# Designing a minibinder for a Maritalea acetyltransferase

The target is ribosomal-protein-alanine N-acetyltransferase from Maritalea.

Target sequence: MLKLATDRLYLRPPQMDDAAAIAAALSRYEVAKDMAHVPHPYSLEDAQAWLERQPQISPPYGQKFAIFTHEDQFCGMTGFTEREELPSLGYYMHPDFWGQGLMTEANWALIKWLFNGPGAPKITSGVFDYNIASLKVQQKLGFQTVGQSQVQSLAQNKEFAHIDTELTKDAFENAAPTLATLRKNT

Starting minibinder: MILKTLDYGKYVAYVVRKEPDSKEFLLEFVYKEDIESGSPAVLIEFDLTSPSEESIKEGLEEAKKYLR

Co-folded model of the target and the binder:
Amino acid sequence: MLKLATDRLYLRPPQMDDAAAIAAALSRYEVAKDMAHVPHPYSLEDAQAWLERQPQISPPYGQKFAIFTHEDQFCGMTGFTEREELPSLGYYMHPDFWGQGLMTEANWALIKWLFNGPGAPKITSGVFDYNIASLKVQQKLGFQTVGQSQVQSLAQNKEFAHIDTELTKDAFENAAPTLATLRKNT
Amino acid sequence: MILKTLDYGKYVAYVVRKEPDSKEFLLEFVYKEDIESGSPAVLIEFDLTSPSEESIKEGLEEAKKYLR
């Protein structure tokens, strides 16, 4: 089974046994409100249904990864959904793991694997305009704004401005050495 | 613990015992550019049944699906 490992994290495809941890994270309103397609309340049954849909997706453009510490604590999720033959990046992290650079570290490993393994012309993504933390994650990874749209938040039952972003391999590589230098701390 | 090191194109592959006295093994890949440039390594890992040549060959074929 494919696993990506970093200094603090490992990423592996989600499994049915992850359902309770997924529900614990996505049932948090502060997580769900920033995801377009996550309802509130979010149940164990919602996580199980989502997991049943995942395992038949071949890499790379539909591949999802559950994120763990090396002590096997579930932190969150990242991965791609295929849209218009391009990988679209989506992610979340349980609030207990916020503010530690872990989301950036996980996405960096995932994106490095995608561009240097299977390949893609670019990665697409997007963030609600009020989600400053996620915008900073995308900036650190080299994502560039390409437009704006209106997207419904299911949890908030309202549309919000959504900043549409893209990432090329060149932009990622220009950002990665700077990020790696800052994170290494010598 | 690293048991064997293999050249695998743009990667270096390691056959690794997960922990001391473990009967669990991994096939780990590191980008050569990360070794040469001093950038932080990303490990790409697959479970390995055993350190035998047959198991390593099977593991490399499985990894090939993800490491173009």

All structures and effects here are computed rather than measured, with each outcome drawn from a comparison of predicted interfaces.

## Binder strand 4 and the target's N-terminus

Does the replacement F46V make the binder–target association less stable?

Prediction: Yes, it becomes less stable. In the starting design, our template, F46 on strand 4 rests against target M1 and L2. With valine, the complex cannot be modelled with confidence, perhaps because the short side chain cannot fill in for the ring.

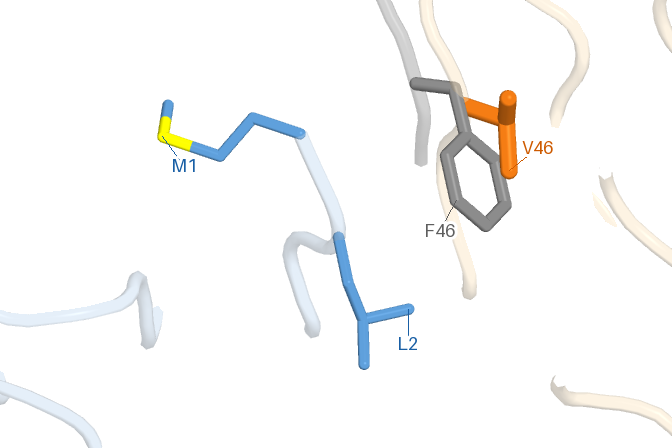
F46V beside target M1 and L2, with the old side chain gray, the new one orange and target residues blue. These views use one predicted model apiece and draw its polar contacts as dashes; some don't hold up in repeat predictions, and the text doesn't count them.

How does the E45I candidate fare against the template?

Prediction: It fares far better and becomes the template. E45 has a backbone hydrogen bond, side-chain packing and a salt bridge with target K3. Isoleucine keeps the bond and the packing, while binder D47 takes over the salt bridge. A β-branched residue probably steadies the strand, and the lysine still has an acidic partner.

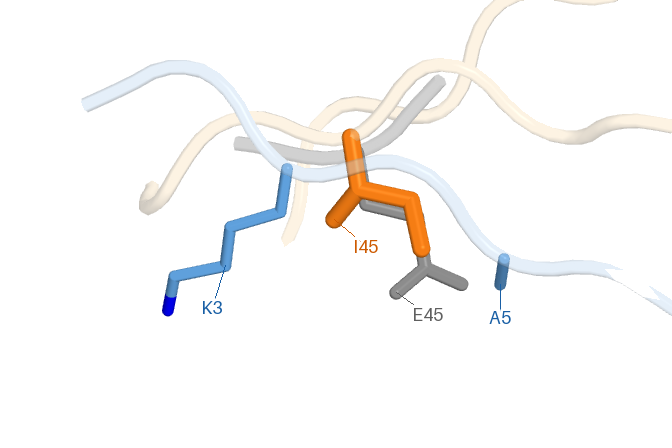
E45I with target K3 and A5.

Does L43G bring about stronger binding?

Prediction: No, binding weakens. L43 pairs its backbone with target A5 and also leans on that residue. Glycine retains only the hydrogen bond, and binder A41 loses touch with target W108. Its flexibility may loosen this end of the strand.

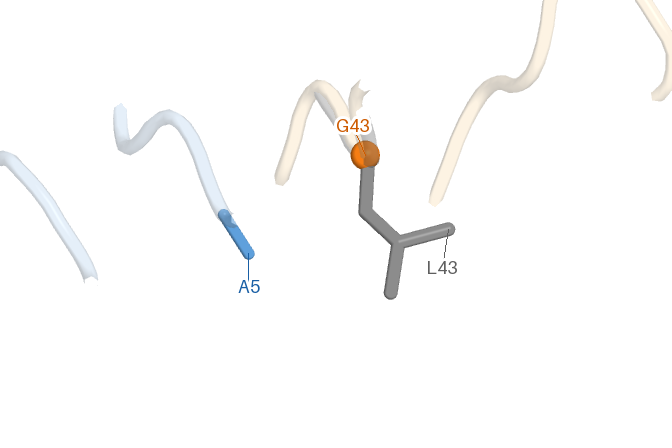
L43G with target A5.

Up, down or flat: where does binding go after F46Y?

Prediction: Down, and steeply. Tyrosine lies against target L2 as phenylalanine does, but the salt bridge from binder D47 to target K3 disappears. The added hydroxyl may fit poorly in a nonpolar spot. With valine also weaker, the site seems sensitive to both size and polarity.

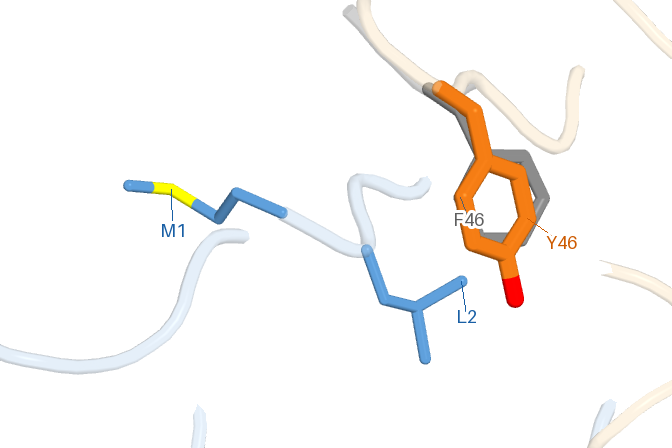
F46Y with target M1 and L2.

## Binder helix 2 and the loop before strand 4

Is the design a worse binder after Y66R?

Prediction: Yes, much worse. Y66, on helix 2, sits against target L2 and W113 and makes a hydrogen bond with W113 involving the backbone. Arginine only grazes these residues and target I57, G117 and P118, and binder D47 loses its salt bridge. A flexible, charged chain seems a poor substitute for a broad ring.

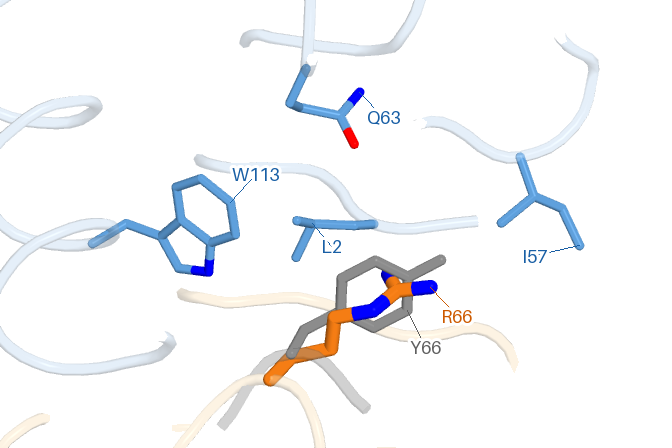
Y66R with target L2, I57, Q63 and W113.

In which direction does the opposite charge, Y66E, push binding?

Prediction: Sharply downward. Glutamate hardly reaches target L2 and W113, the binder shifts position, and its I45 no longer lies against target K3. Since either charge is costly, the likely problem is the loss of aromatic packing.

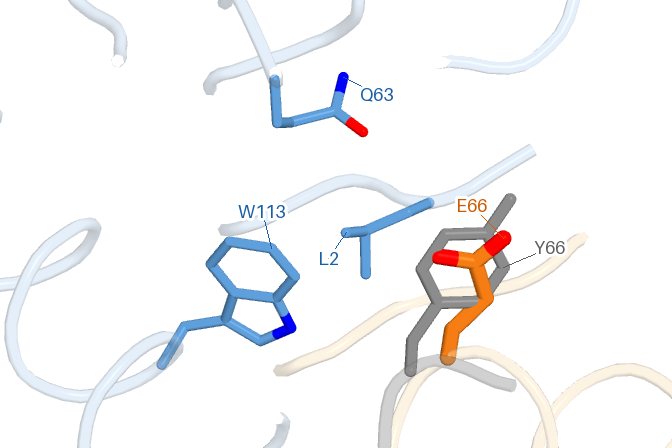
Y66E with target L2, Q63 and W113.

Does A41L make the association less stable?

Prediction: No, it becomes more stable, and this candidate is the new template. In the loop before strand 4, A41 touches target W108 and L179, whereas leucine merely brushes target A5 and T6. Farther away, binder R68 gains a hydrogen bond to the backbone of target P118. The loop may settle differently, but leucine's own contacts do not explain the gain.

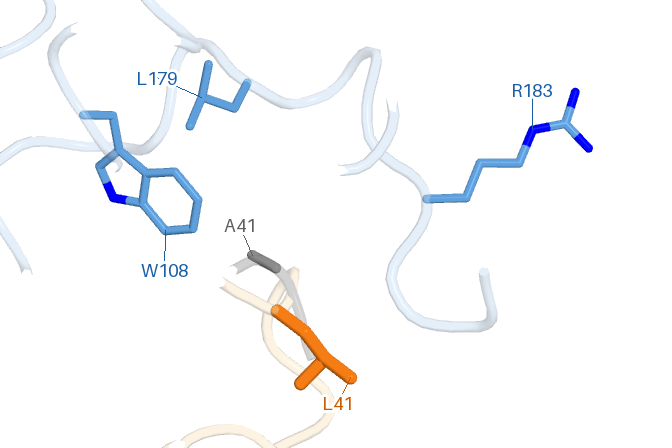
A41L with target W108, L179 and R183.

How does Y66K compare with this template?

Prediction: It fares far worse. Lysine preserves the backbone hydrogen bond with target W113 but gives up tyrosine's packing on target L2 and W113. That bond alone appears insufficient, which again points to the ring.

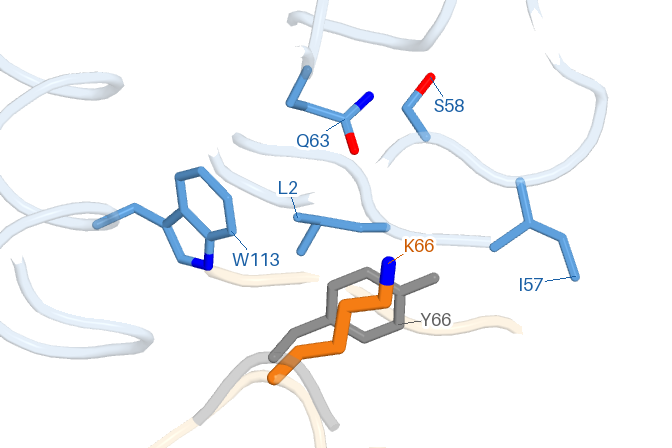
Y66K with target L2, I57, S58, Q63 and W113.

Does V42L bring about stronger binding?

Prediction: Yes, stronger binding results, and the replacement joins the template. From the same loop, V42 meets target W108, A109 and K112 on a helix. Leucine keeps these contacts and also reaches W113. Fuller coverage of this largely nonpolar surface apparently outweighs the loss of a hydrogen bond from binder Y11 to the backbone of target N116.

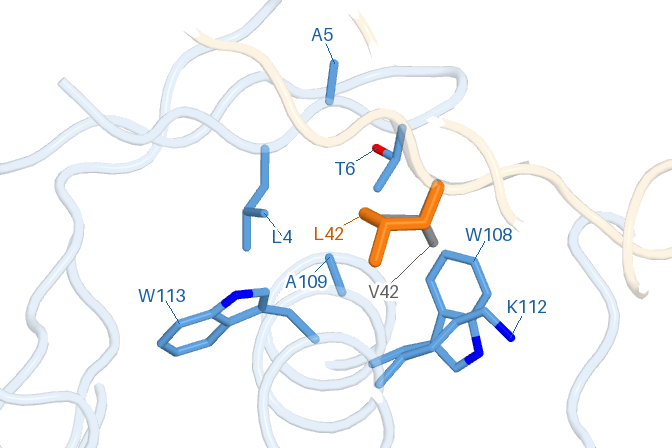
V42L with target L4, A5, T6, W108, A109, K112 and W113.

## Binder strands 1 and 4 and position 42

Up, down or flat: what follows Y8W?

Prediction: Flat, so the template stays. Neither tyrosine nor tryptophan at this strand 1 position makes lasting contact with the target. A larger ring presumably adds little when it has no surface to cover.

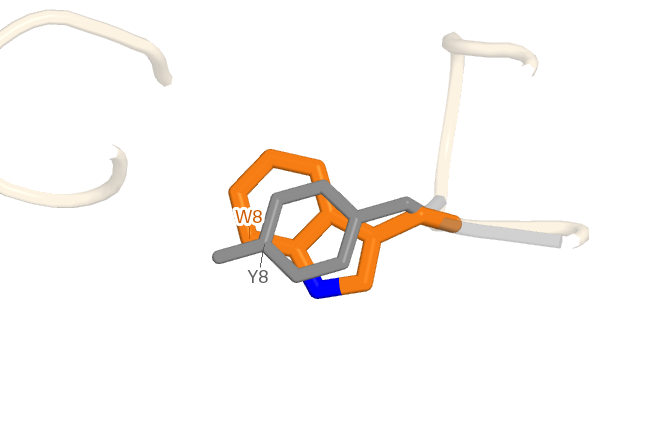
Y8W, with no target residue near enough to be drawn.

Is the design a worse binder after I44V?

Prediction: Yes, it binds worse. I44, on strand 4, nestles against target L4 and W113, and valine touches the same residues. The hydrogen bond to the backbone of target N116 passes from binder K10 to Y11. Being a carbon smaller, valine probably fills the space less snugly.

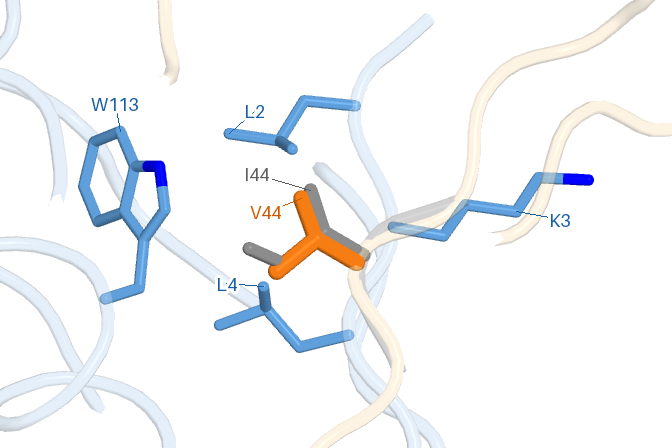
I44V with target L2, K3, L4 and W113.

In which direction does I44D push binding?

Prediction: Far downward, with no reliable placement of the binder. In the template's arrangement, aspartate would put a charge where isoleucine meets target L4 and W113. A carboxylate there would likely shed water without finding a partner.

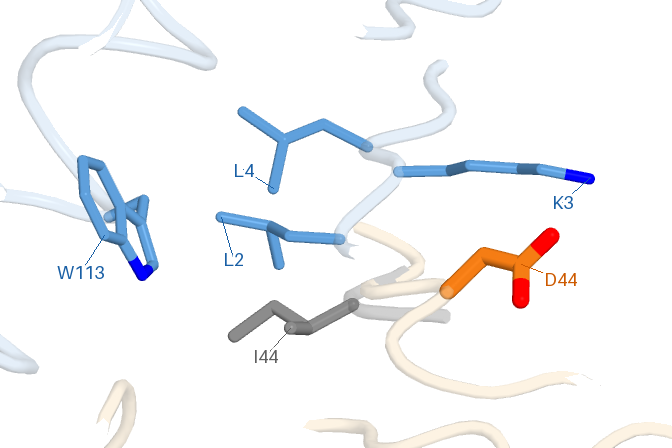
I44D laid onto the template's pose, with target L2, K3, L4 and W113.

Does L42E make the association less stable?

Prediction: Yes, much less stable. Leucine's contacts with target W108, A109, K112 and W113 vanish, and glutamate shows only a backbone hydrogen bond with target A5. No salt bridge forms with K112, suggesting that this position uses the lysine as a surface to pack on.

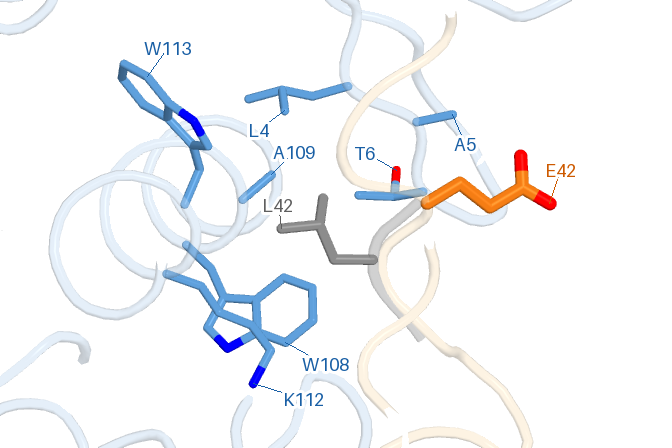
L42E with target L4, A5, T6, W108, A109, K112 and W113.

## The rim around target N116

How does Y31E fare against the template?

Prediction: It fares about equally and is not carried forward. Y31, on strand 3, lies over target K112 and N116. Glutamate forms a salt bridge with K112, and both touches and hydrogen-bonds to N116. These polar contacts seem to repay the lost ring, so an acid is tolerated near the very lysine that does not rescue E42.

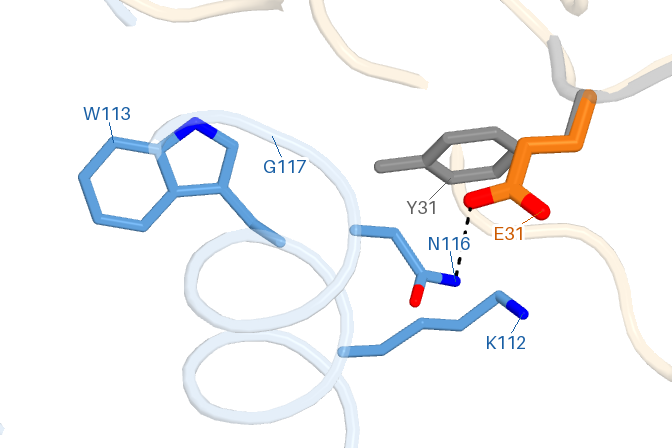
Y31E with target K112, W113, N116 and G117.

Does R68W bring about stronger binding?

Prediction: No, binding roughly matches the template, which we keep. R68, the binder's last residue, rests on target G117, while tryptophan only skims G117 and P118. This chain end probably contributes little with either side chain.

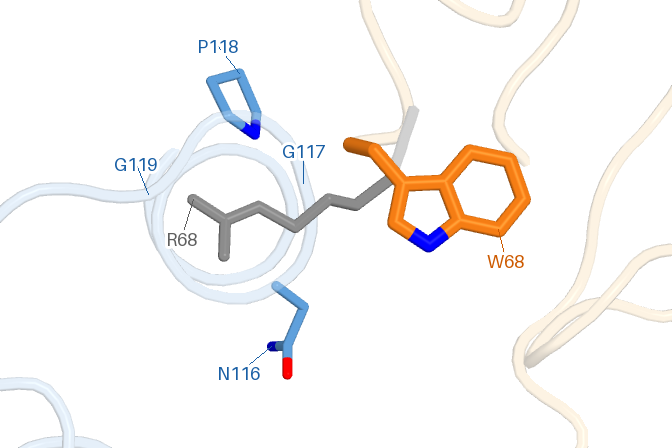
R68W with target N116, G117, P118 and G119.

## Binder strand 4 beside target L4 and A5

Up, down or flat: where does I44E leave binding?

Prediction: Far down. Isoleucine's fit against target L4 and W113 gives way to a complex whose arrangement is uncertain. Glutamate is longer than aspartate yet meets the same fate, so charge seems the more important problem.

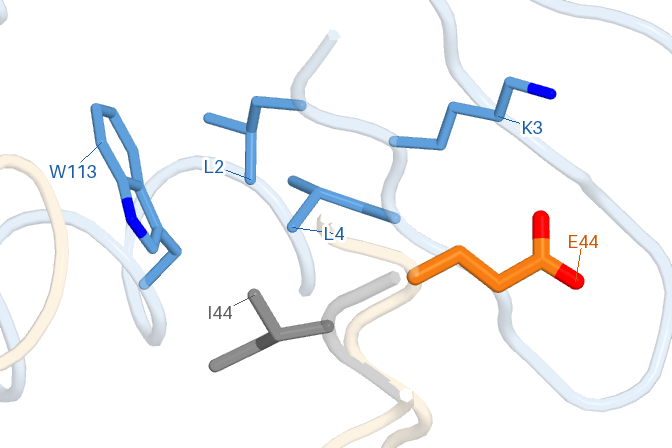
I44E laid onto the template's pose, with target L2, K3, L4 and W113.

Is the design a worse binder after L43Q?

Prediction: Yes, it binds worse. In the current template, L43 engages target A5 only through the backbone, and glutamine does the same. The contacts do not account for the drop, although a polar side chain may support the strand less well.

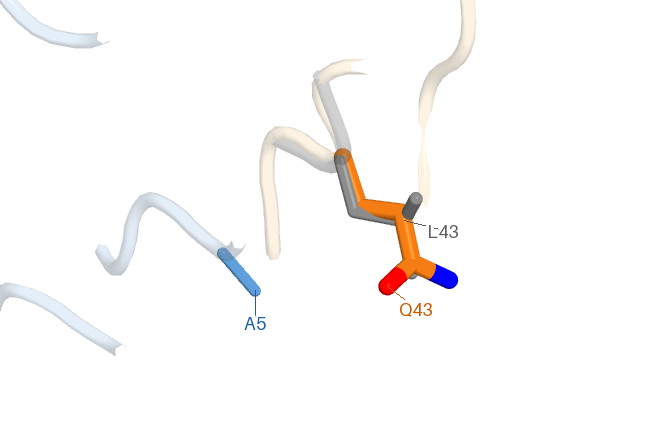
L43Q with target A5.

In which direction does L43V push binding?

Prediction: Nowhere much, and the template keeps leucine. The backbone bond with target A5 persists, binder L42 picks up target L4, and binder P40 lets go of target W108. Set beside glycine and glutamine, valine suggests that this position prefers a hydrophobic residue, with some freedom in size.

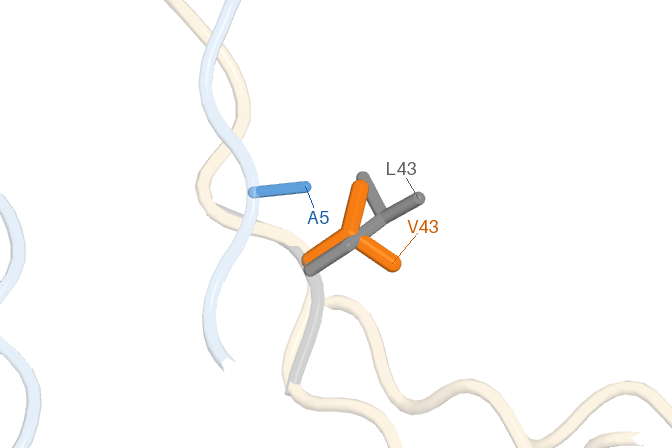
L43V with target A5.

## The whole interface

The best design carries E45I, A41L and V42L. Its interface is modelled with confidence, and it is predicted to bind far better than the starting minibinder.

Final sequence: MILKTLDYGKYVAYVVRKEPDSKEFLLEFVYKEDIESGSPLLLIIFDLTSPSEESIKEGLEEAKKYLR

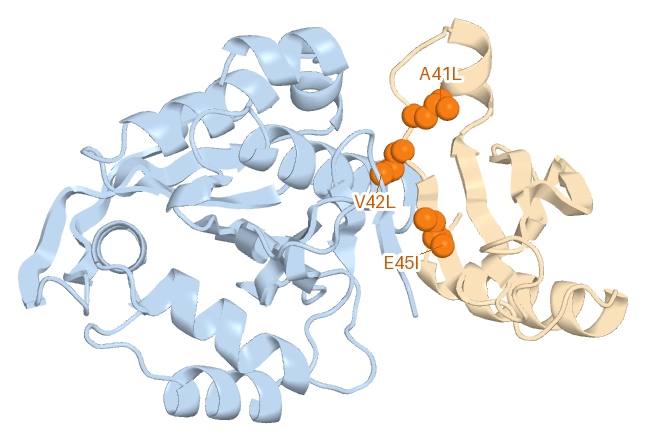
The final complex, with the target pale blue, the binder pale orange and the side chains that differ from the start shown as orange spheres.

What does this target want from a binder? The predictions favor a strand that pairs through binder positions 43 and 45 with the backbone of target A5 and K3. They favor leucine or valine at 43 over glycine or glutamine, and isoleucine at 45, with the acidic partner for target K3 supplied by D47.

Beside that strand, they favor close-fitting hydrophobic side chains: leucine at 42 against the target helix from W108 to W113, isoleucine at 44 against target L4 and W113, phenylalanine at 46 against target L2, and tyrosine at 66 against target L2 and W113. Leucine is also preferred to alanine at 41, for less clear reasons.

At the rim, binder K10, Y31 and D34 meet target N116 or K112, and the replacements tried at 8, 31 and 68 make little predicted difference. The predictions argue against an acid at 42 or 44, either charge at 66, smaller side chains at 44 or 46, and an added hydroxyl at 46.